# Interface mutations in a nanobody against a helix-turn-helix protein

The target is a helix-turn-helix protein from Coriobacteriia, and the sequence used here may represent one domain of it. The site considered spans helices and adjoining loops, with a mixture of charged, polar and nonpolar side chains.

Target sequence: MAHGRTVDHIDLIAARMEQARFERGIPVAELARRVGVDRKRLGRILNGERAMRADEFVRLCEELKLGLERFDPIRNAASRVIG

The binder is a 120-residue nanobody (VHH) with this starting sequence: QVQLVESGGGLVQPGGSLRLSCAASGFTSSSLLMTWVRQAPGKGPEWIAVIYSNGLEYRTDSTKGRFTISRDNAKNTLYLQMTSLKPEDTALYYCAKPFYGDSDSPYDYRGPGTQVTVSS

Modelled complex:
């Protein structure tokens, strides 16, 4: 289908942030508080339903100690859709 | 009441295969992101793979494609197919459901886990 590429970046970013959050033991509600994002919105972002804004991305990277290399599609392989 | 119960672990020789299951209850299968995590003795938790409600998945690079995540929405069950197992895969494997958005709970749900031991 056309445009499967749009799913790659949003889902990759969400997956890497969720990975980092989980490995650091930070509850979703606490992460939302730290970055100043509504808890429901953060949940949708991490679930891959919403793209985050640039300021949210920067704050999340700071809290989760992530560099941009974690989001490079070339290094991280494309996602698969299983239907 | 969300509940997660893992099964399928055991003792296996290097190069072997196992299929782990996570039976989930208390929510609809279509509404949730689900995750496999492992924790080896003396180490912090290691995120293995996530599968989204729409079927998209991401896996950690450390397993080098040897593990495949899937879900059966009709059975509300999450699977982790492990192949070419190595001693370093020895760990407690558990599924987790990050809590998002629509409830008062601030914390993830996780199961008690199932032990995988790969012994050379």
């Amino acid at each position: 289908m056309a445009h499967g590429r749009t799913v790659d970046h949003i889902d990759l970013i969400a997956a890497r942030m969720e990975q980092a959050r989980f490995e650091r033991g930070i509850p979703v509600a606490e992460l939302a508080r730290r970055v100043g994002v509504d808890r429901k919105r953060l949940g949708r972002i991490l679930n891959g339903e919403r793209a985050m804004r640039a300021d949210e991305f920067v704050r999340l990277c700071e809290e989760l100690k992530l560099g941009l290399e974690r989001f490079d599609p070339i290094r991280n392989a494309a996602s698969r859709v299983i239907g | 009441q969300v509940q997660l119960v893992e099964s399928g672990g055991g003792l296996v020789q290097p190069g072997g295969s196992l299929r782990l299951s996570c039976a989930a209850s208390g929510f609809t299968s279509s509404s949730l992101l689900m995750t496999w995590v492992r924790q080896a003795p003396g180490k912090g938790p290691e995120w293995i793979a996530v599968i989204y409600s729409n079927g998209l998945e991401y896996r950690t690079d450390s397993t080098k494609g040897r593990f495949t995540i899937s879900r059966d929405n009709a059975k509300n069950t999450l699977y982790l197919q492990m192949t070419s197992l190595k001693p370093e895969d020895t760990a407690l494997y558990y599924c987790a459901k990050p809590f998002y958005g629509d409830s008062d709970s601030p914390y993830d749900y996780r199961g008690p886990g199932t032990q995988v031991t790969v012994s050379s």

Residues are numbered sequentially along each chain, not by an antibody scheme. All structures are computer models, and every effect on binding is predicted from them rather than measured. Each candidate is made from, and compared with, the best design so far, called the working design.

## D102P

Proline replaces Asp102 in CDR3, which has no assignable contacts because the starting design cannot be placed reliably on the target. The mutation is predicted to be neutral and is not kept. The placement remains uncertain.

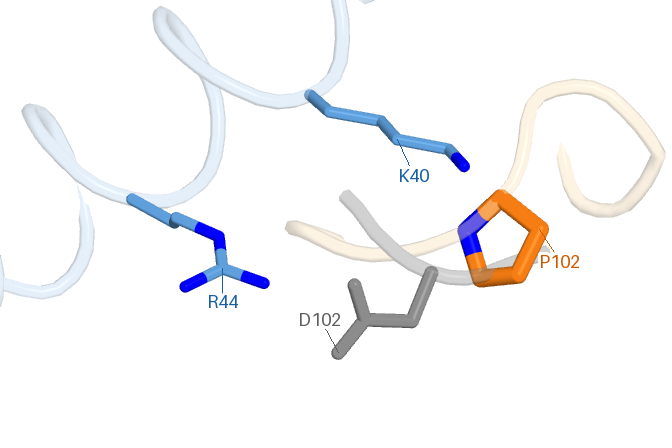
D102P near target Lys40 and Arg44, with the old side chain in gray, the new one in orange and target residues in blue. Here and below, any dashes link polar atoms that lie close in one sampled model; the discussion ignores those that don't recur across predictions.

## Y107F

Tyr107 in CDR3, whose partners are likewise unknown, loses its hydroxyl group. The candidate scores level with the starting design and is set aside. It too lacks a dependable binding orientation.

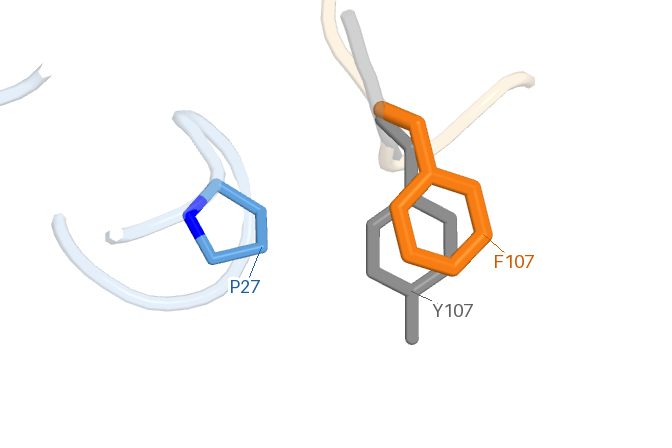
Y107F beside target Pro27.

## G55L

Leucine adds a nonpolar side chain at Gly55 in CDR2, another position without established contacts. Predicted affinity is essentially unchanged, so glycine stays. The model is too uncertain to show what leucine might touch.

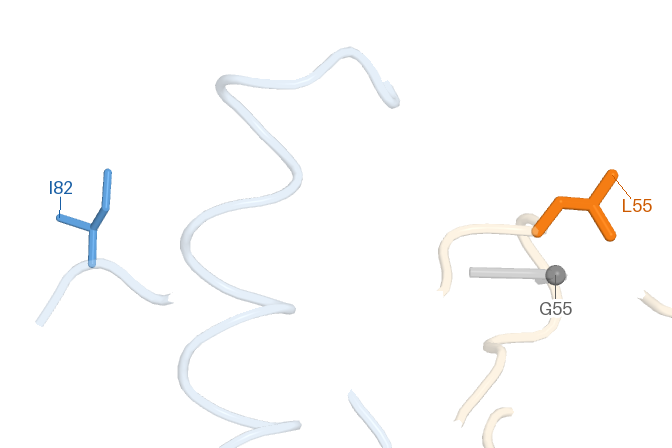
G55L with target Ile82.

## Y100N and P106M

Tyr100 and Pro106 in CDR3, neither reliably located against the target, become asparagine and methionine. The pair comes out even in the prediction and is not adopted. No well-defined complex emerges.

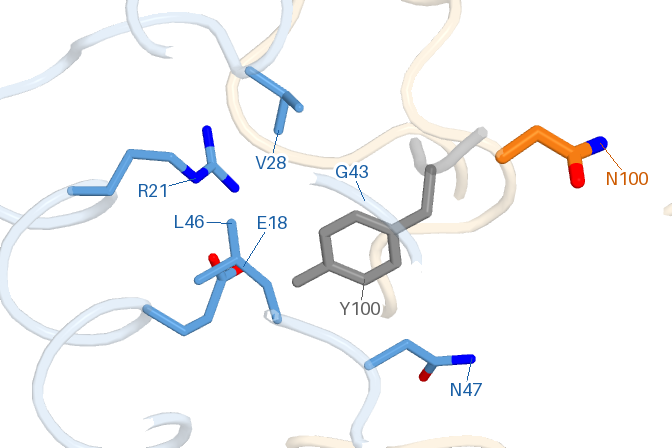
Y100N among target Glu18, Arg21, Val28, Gly43, Leu46 and Asn47.

## L33R

Arginine introduces a positive charge at Leu33 in CDR1, whose contacts are unresolved. The change is predicted to be neutral, and the starting sequence remains the working design. With neither version placed reliably, this says little about the position's preferences.

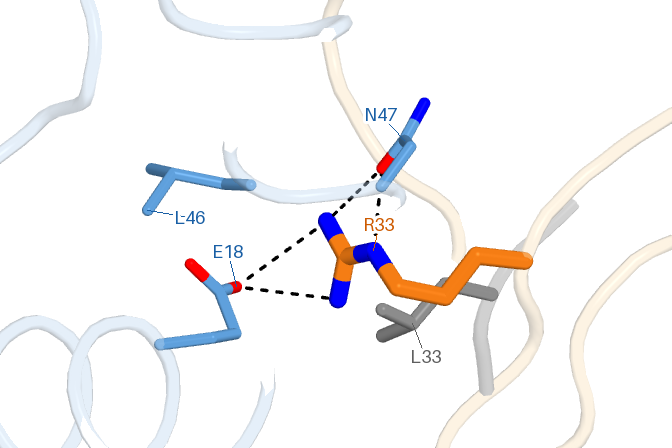
L33R near target Glu18, Leu46 and Asn47.

## L32Y and D102P

Tyrosine replaces Leu32 in CDR1 while proline again replaces Asp102, with no known partners for either original residue. This candidate scores above the starting sequence and becomes the working design.

The nanobody now has a credible orientation, with Pro102 resting against target Arg39 and Tyr32 grazing target Asn47. Proline may stiffen CDR3 while tyrosine supports CDR1. Since D102P alone is neutral and L32Y is untested alone, the gain could come from the tyrosine or from the combination.

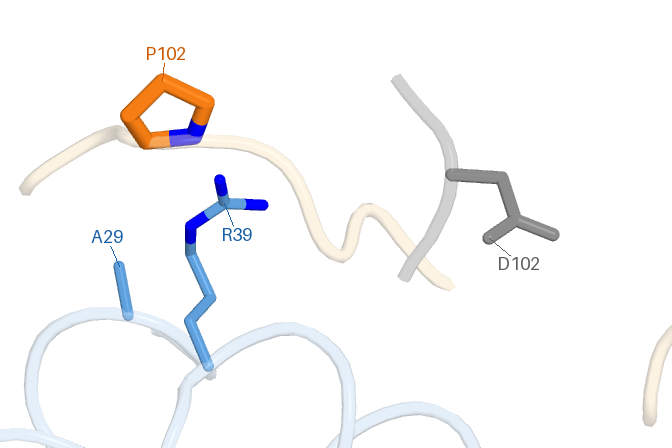
D102P near target Ala29 and Arg39, with the old binder superimposed on the new pose.

## L33R with Tyr32 and Pro102 present

Arginine again replaces Leu33, which now lies against target Glu18 and hydrogen-bonds through its backbone to target Asn47. Predicted affinity falls, and leucine is retained.

Arg33 contacts the same residues and bonds to the backbone of target Leu46, but the hydrogen bond to Asn47 disappears. No salt bridge forms with Glu18, so the new charge may lose surrounding water without adequate compensation.

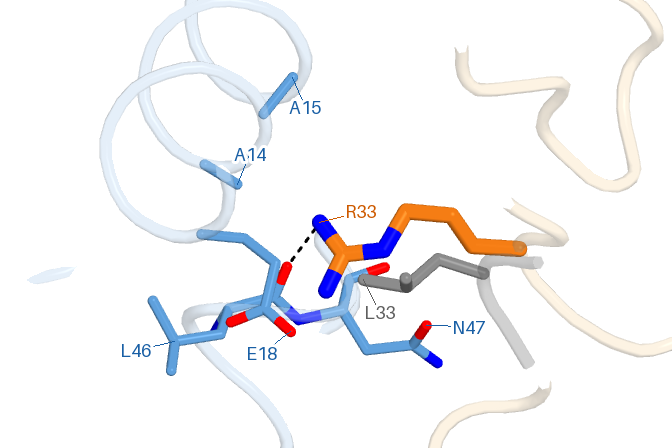
L33R with target Ala14, Ala15, Glu18, Leu46 and Asn47.

## G101D and P106L

Gly101, which only brushes target Ala29 and Arg39, becomes aspartate, and Pro106, which has no persistent target contact, becomes leucine. The candidate scores far below the working design and is discarded.

The nanobody can no longer be placed with confidence. Glycine permits unusual backbone angles and proline restricts them, so either substitution could distort CDR3, but their effects cannot be separated.

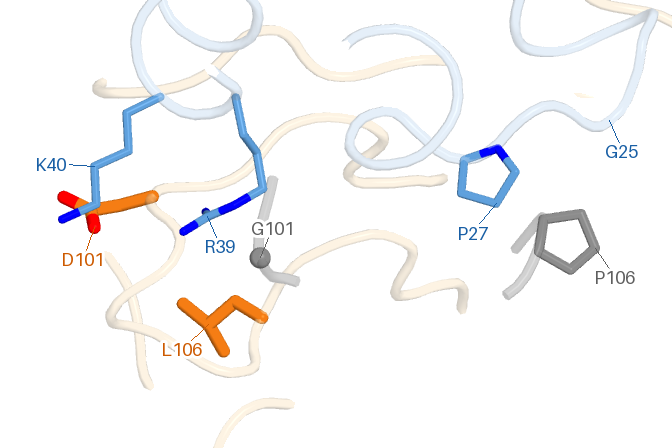
G101D and P106L near target Gly25, Pro27, Arg39 and Lys40, with the variant superimposed on the earlier design's pose.

## L56Y

Tyrosine replaces Leu56 in CDR2, which touches target Val7, Asp8, Asp11 and Arg80. Predicted affinity holds steady, and the mutation is not carried forward.

Tyr56 lies against target Asp11 and Leu12. Binder Tyr58 trades its Asp11 contact and its bond to the Leu12 backbone for interactions with target Arg16, while binder Trp47 reaches target Phe22. These gains and losses appear to cancel.

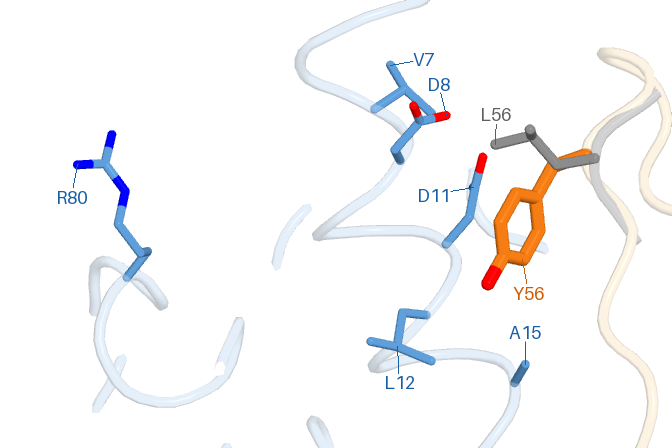
L56Y among target Val7, Asp8, Asp11, Leu12, Ala15 and Arg80.

## P102E

Pro102, seated against target Arg39, becomes glutamate. The mutation is predicted to be deleterious, so proline stays.

The backbones of binder Glu102 and Gly101 now hydrogen-bond to Arg39, and binder Asp104 forms a salt bridge with it, while the backbone bond from binder Tyr100 is lost. Proline's packing and rigidity may be worth more than these polar interactions, which must compete with water.

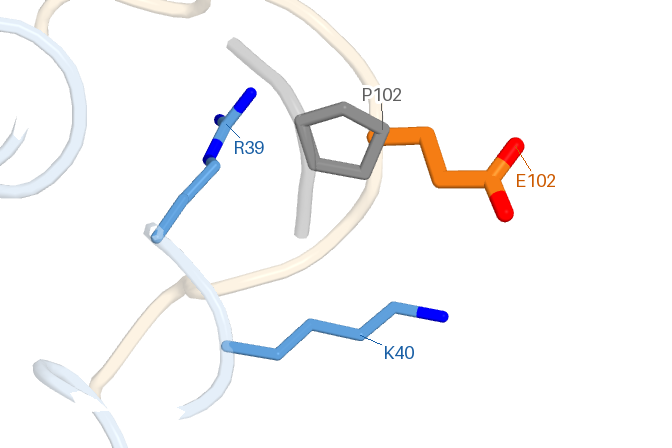
P102E near target Arg39 and Lys40, with the old binder superimposed on the new pose.

## Y107F with Tyr32 and Pro102 present

Phenylalanine again replaces Tyr107, which makes no lasting contact with the target in the working design. The candidate comes out ahead in the prediction and is adopted.

Phe107 nestles against target Phe22, Gly25, Ile26 and Pro27, although binder Asn54 loses its hydrogen bond to target Asp11. Removing the hydroxyl probably lets the ring settle into this nonpolar patch. The earlier neutral result suggests that the benefit requires an already positioned nanobody.

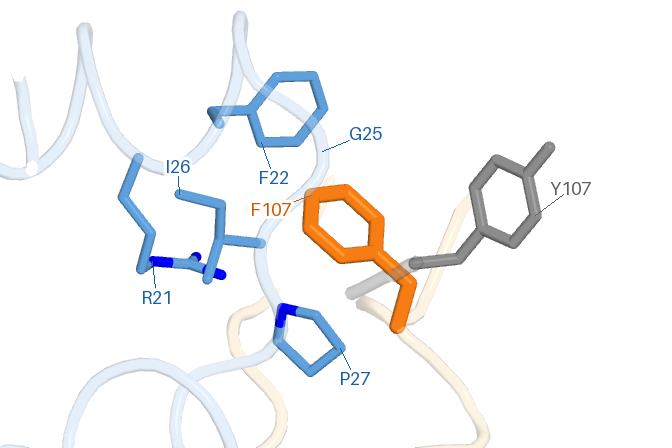
Y107F with target Arg21, Phe22, Gly25, Ile26 and Pro27.

## S29F

Ser29 in CDR1, which has no consistent partner on the target, becomes phenylalanine. Predicted affinity rises, and Phe29 joins the working design.

The new ring has no consistent target partner either, and binder Leu33 loses contact with target Glu18. The contacts do not explain the gain.

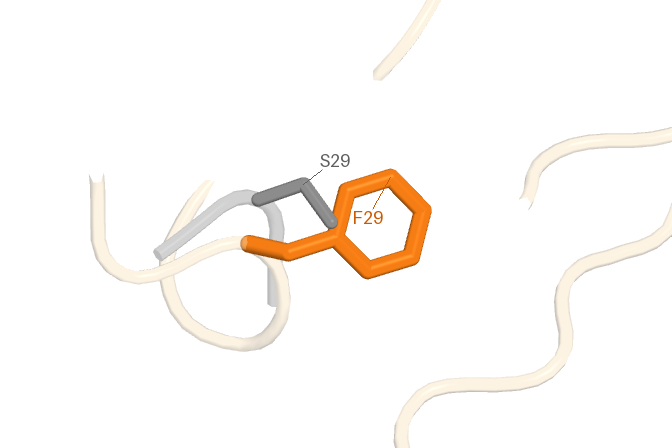
S29F, with no target residue close enough to be drawn.

## Y52R and Y100V

Arginine replaces Tyr52 in CDR2, and valine replaces Tyr100. Tyr52 touches target Ala15, Asn47 and Gly48 and hydrogen-bonds to the Ala15 backbone. Tyr100 covers target Val28, Gly43 and Asn47, with its backbone bonded to target Arg39. Predicted affinity falls sharply, and both tyrosines are retained.

The nanobody shifts on the target. Arg52 forms a salt bridge with target Asp11 but gives up Gly48 and the Ala15 bond, while Val100 keeps only Val28 and the Arg39 bond. The loss of broad aromatic surfaces is a plausible cause, though each mutation's share is unknown.

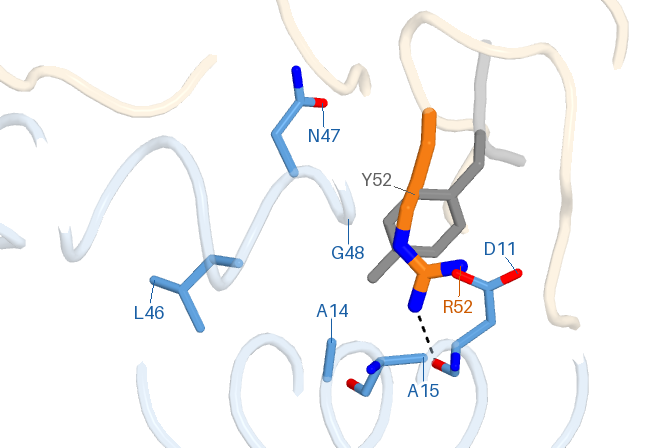
Y52R among target Asp11, Ala14, Ala15, Leu46, Asn47 and Gly48.

## E57I

Glu57 in CDR2, which touches target Ser79, becomes isoleucine. The candidate scores about the same as the working design and is not kept. Ile57 instead meets Gly83 at the end of the target chain, suggesting a peripheral, tolerant position.

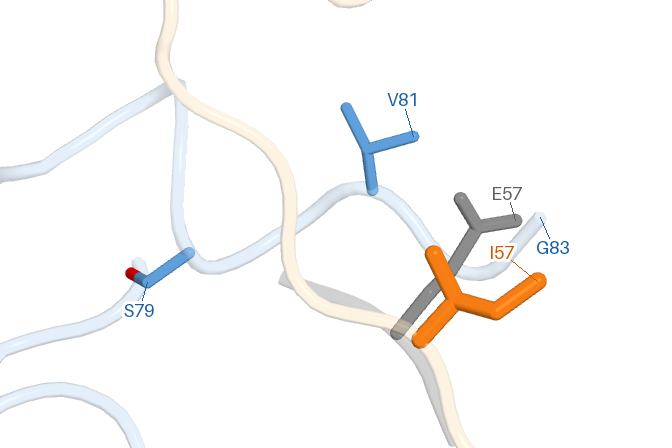
E57I near target Ser79, Val81 and Gly83.

## L56H and R59G

Histidine replaces Leu56, now in contact with target Asp11, and glycine replaces Arg59, which hydrogen-bonds to target Ser79. Together these CDR2 mutations are predicted to be beneficial, and both are carried forward.

His56 rests against target Asp8 and hydrogen-bonds to Asp11, while the Gly59 backbone bonds to target Arg16. Histidine may suit this acidic patch through a bond that neither leucine nor tyrosine makes here, and removing arginine may ease repulsion near Arg16. Neither mutation can be credited alone.

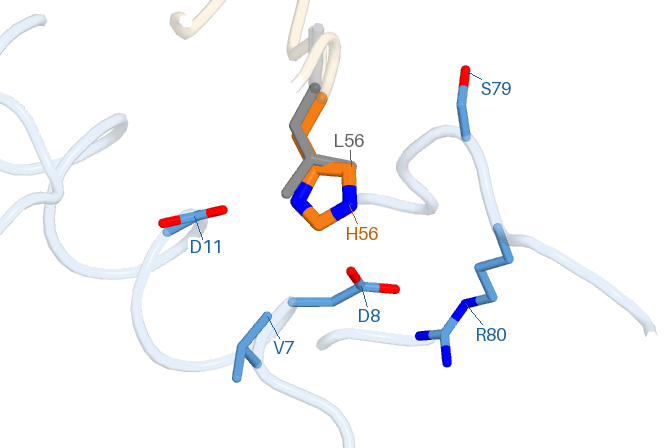
L56H with target Val7, Asp8, Asp11, Ser79 and Arg80.

## Y52V and Y58F

Valine replaces Tyr52, which retains its earlier contacts and now also bonds to the backbone of target Leu46. Phenylalanine replaces Tyr58, which lies across target Asp11, Leu12 and Ala15. The candidate comes out far behind in the prediction and is dropped.

Phe58 preserves the contacts of Tyr58, whereas Val52 loses those of Tyr52 and touches only target Asp11. This points to position 52 as the likelier cause, although no single mutation confirms it.

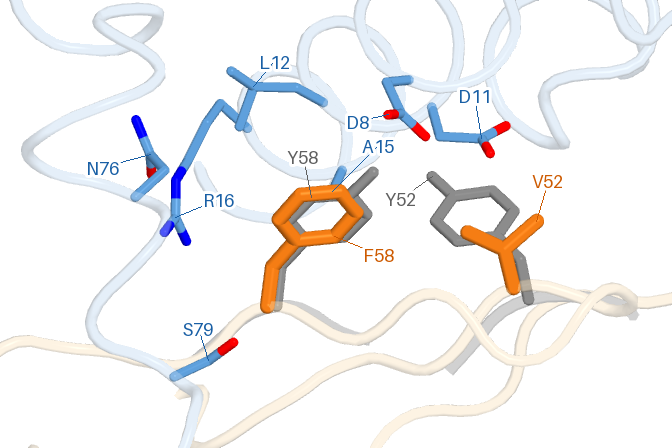
Y58F and Y52V with target Asp8, Asp11, Leu12, Ala15, Arg16, Asn76 and Ser79.

## Y100S

Serine replaces Tyr100, whose ring still spans target Val28, Gly43 and Asn47. The candidate scores below the working design, so tyrosine stays.

Ser100 keeps Val28 and the backbone bond to target Arg39 but no longer reaches Gly43 or Asn47. Binder Asp104 also loses its contacts, including a salt bridge with target Arg33. The ring probably both fills this surface and helps position CDR3.

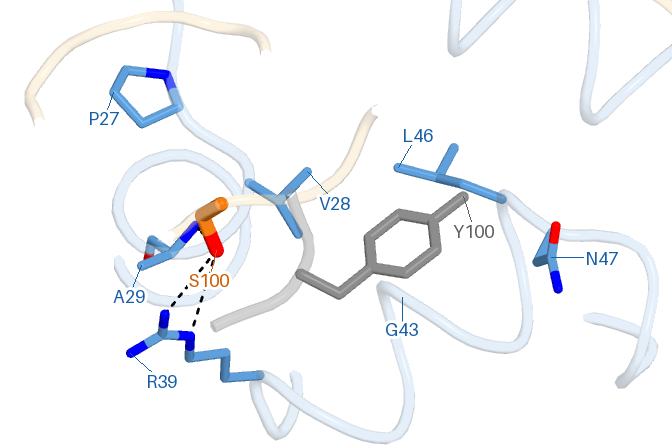
Y100S among target Pro27, Val28, Ala29, Arg39, Gly43, Leu46 and Asn47.

## Y58R and G59Y

Tyr58, lying on target Asp11, Leu12 and Ala15, becomes arginine, and Gly59, bonded through its backbone to target Arg16, becomes tyrosine. The pair is predicted to be strongly deleterious and is rejected.

Arg58 keeps Leu12 and Ala15 and bonds to the backbone of target Asp8, but Tyr59 merely skims Arg16. Binder Trp47 leaves target Phe22, and hydrogen bonds from binder Tyr52 to target Leu46 and from binder Asn54 to target Asp11 disappear. Such scattered losses suggest that the added charge, the added bulk or both disturb the seating of CDR2.

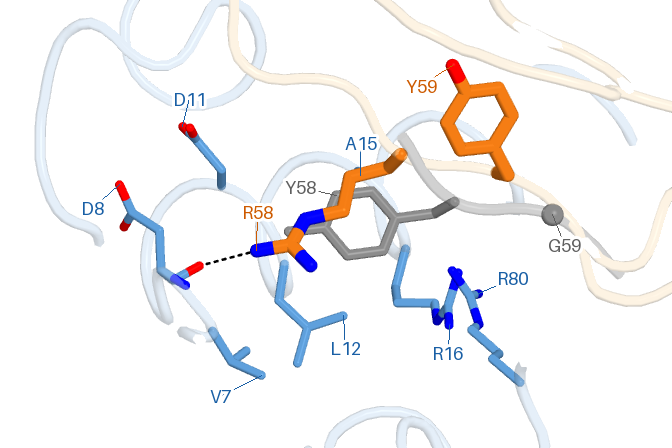
Y58R and G59Y near target Val7, Asp8, Asp11, Leu12, Ala15, Arg16 and Arg80.

## N54S and D104S

Serine replaces both Asn54, which hydrogen-bonds to target Asp11, and Asp104, which touches target Pro27 and pairs with target Arg33 close to the like charge of target Glu30. Predicted affinity barely moves, and the working design stands.

Ser54 preserves the Asp11 bond and Ser104 the Pro27 contact. Losing the attraction to Arg33 may be offset by relief of the repulsion from Glu30.

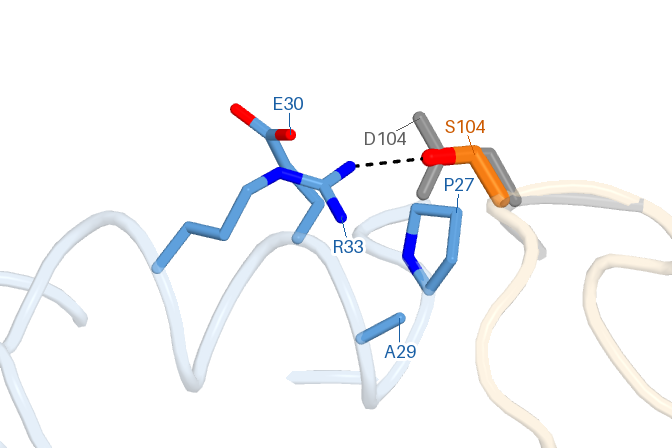
D104S with target Pro27, Ala29, Glu30 and Arg33.

## The final design and the target's preferences

The best design overall carries S29F, L32Y, L56H, R59G, D102P and Y107F. It comes out far ahead of the start in the prediction, with a confidently modelled interface.

Final sequence: QVQLVESGGGLVQPGGSLRLSCAASGFTFSSYLMTWVRQAPGKGPEWIAVIYSNGHEYGTDSTKGRFTISRDNAKNTLYLQMTSLKPEDTALYYCAKPFYGPSDSPFDYRGPGTQVTVSS

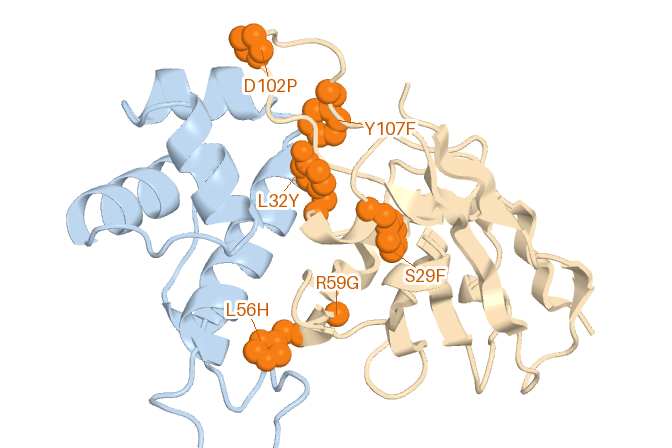
The whole final complex, with the target in pale blue, the binder in pale orange and side chains that differ from the start as orange spheres.

The predictions favor an interface built on aromatic side chains. Binder Tyr52 bonds to the target backbone at Ala15 and Leu46, Tyr58 lies along target Asp11, Leu12 and Ala15, and Tyr100 covers target Val28, Gly43 and Asn47. The nonpolar patch around target Phe22 prefers phenylalanine to tyrosine at binder position 107, with framework Val37 and Trp47 also meeting Phe22.

Around these, the models favor hydrogen-bond donors at binder positions 54 and 56 facing target Asp11, glycine at 59 beside target Arg16, leucine at 33, and proline at 102 against target Arg39. Binder Phe29 is favored and Tyr32 accompanies a gain, both without a clear structural reason, while positions 54, 57 and 104 tolerate the substitutions tried.

The predictions argue against shrinking Tyr100 and, on evidence from paired mutations only, against removing the rings at 52 and 58 or replacing Gly101 and Pro106. They also disfavor arginine at 33 and glutamate at 102, where a nonpolar side chain that fits appears to serve better than a charge opposite to that of the neighboring target residue.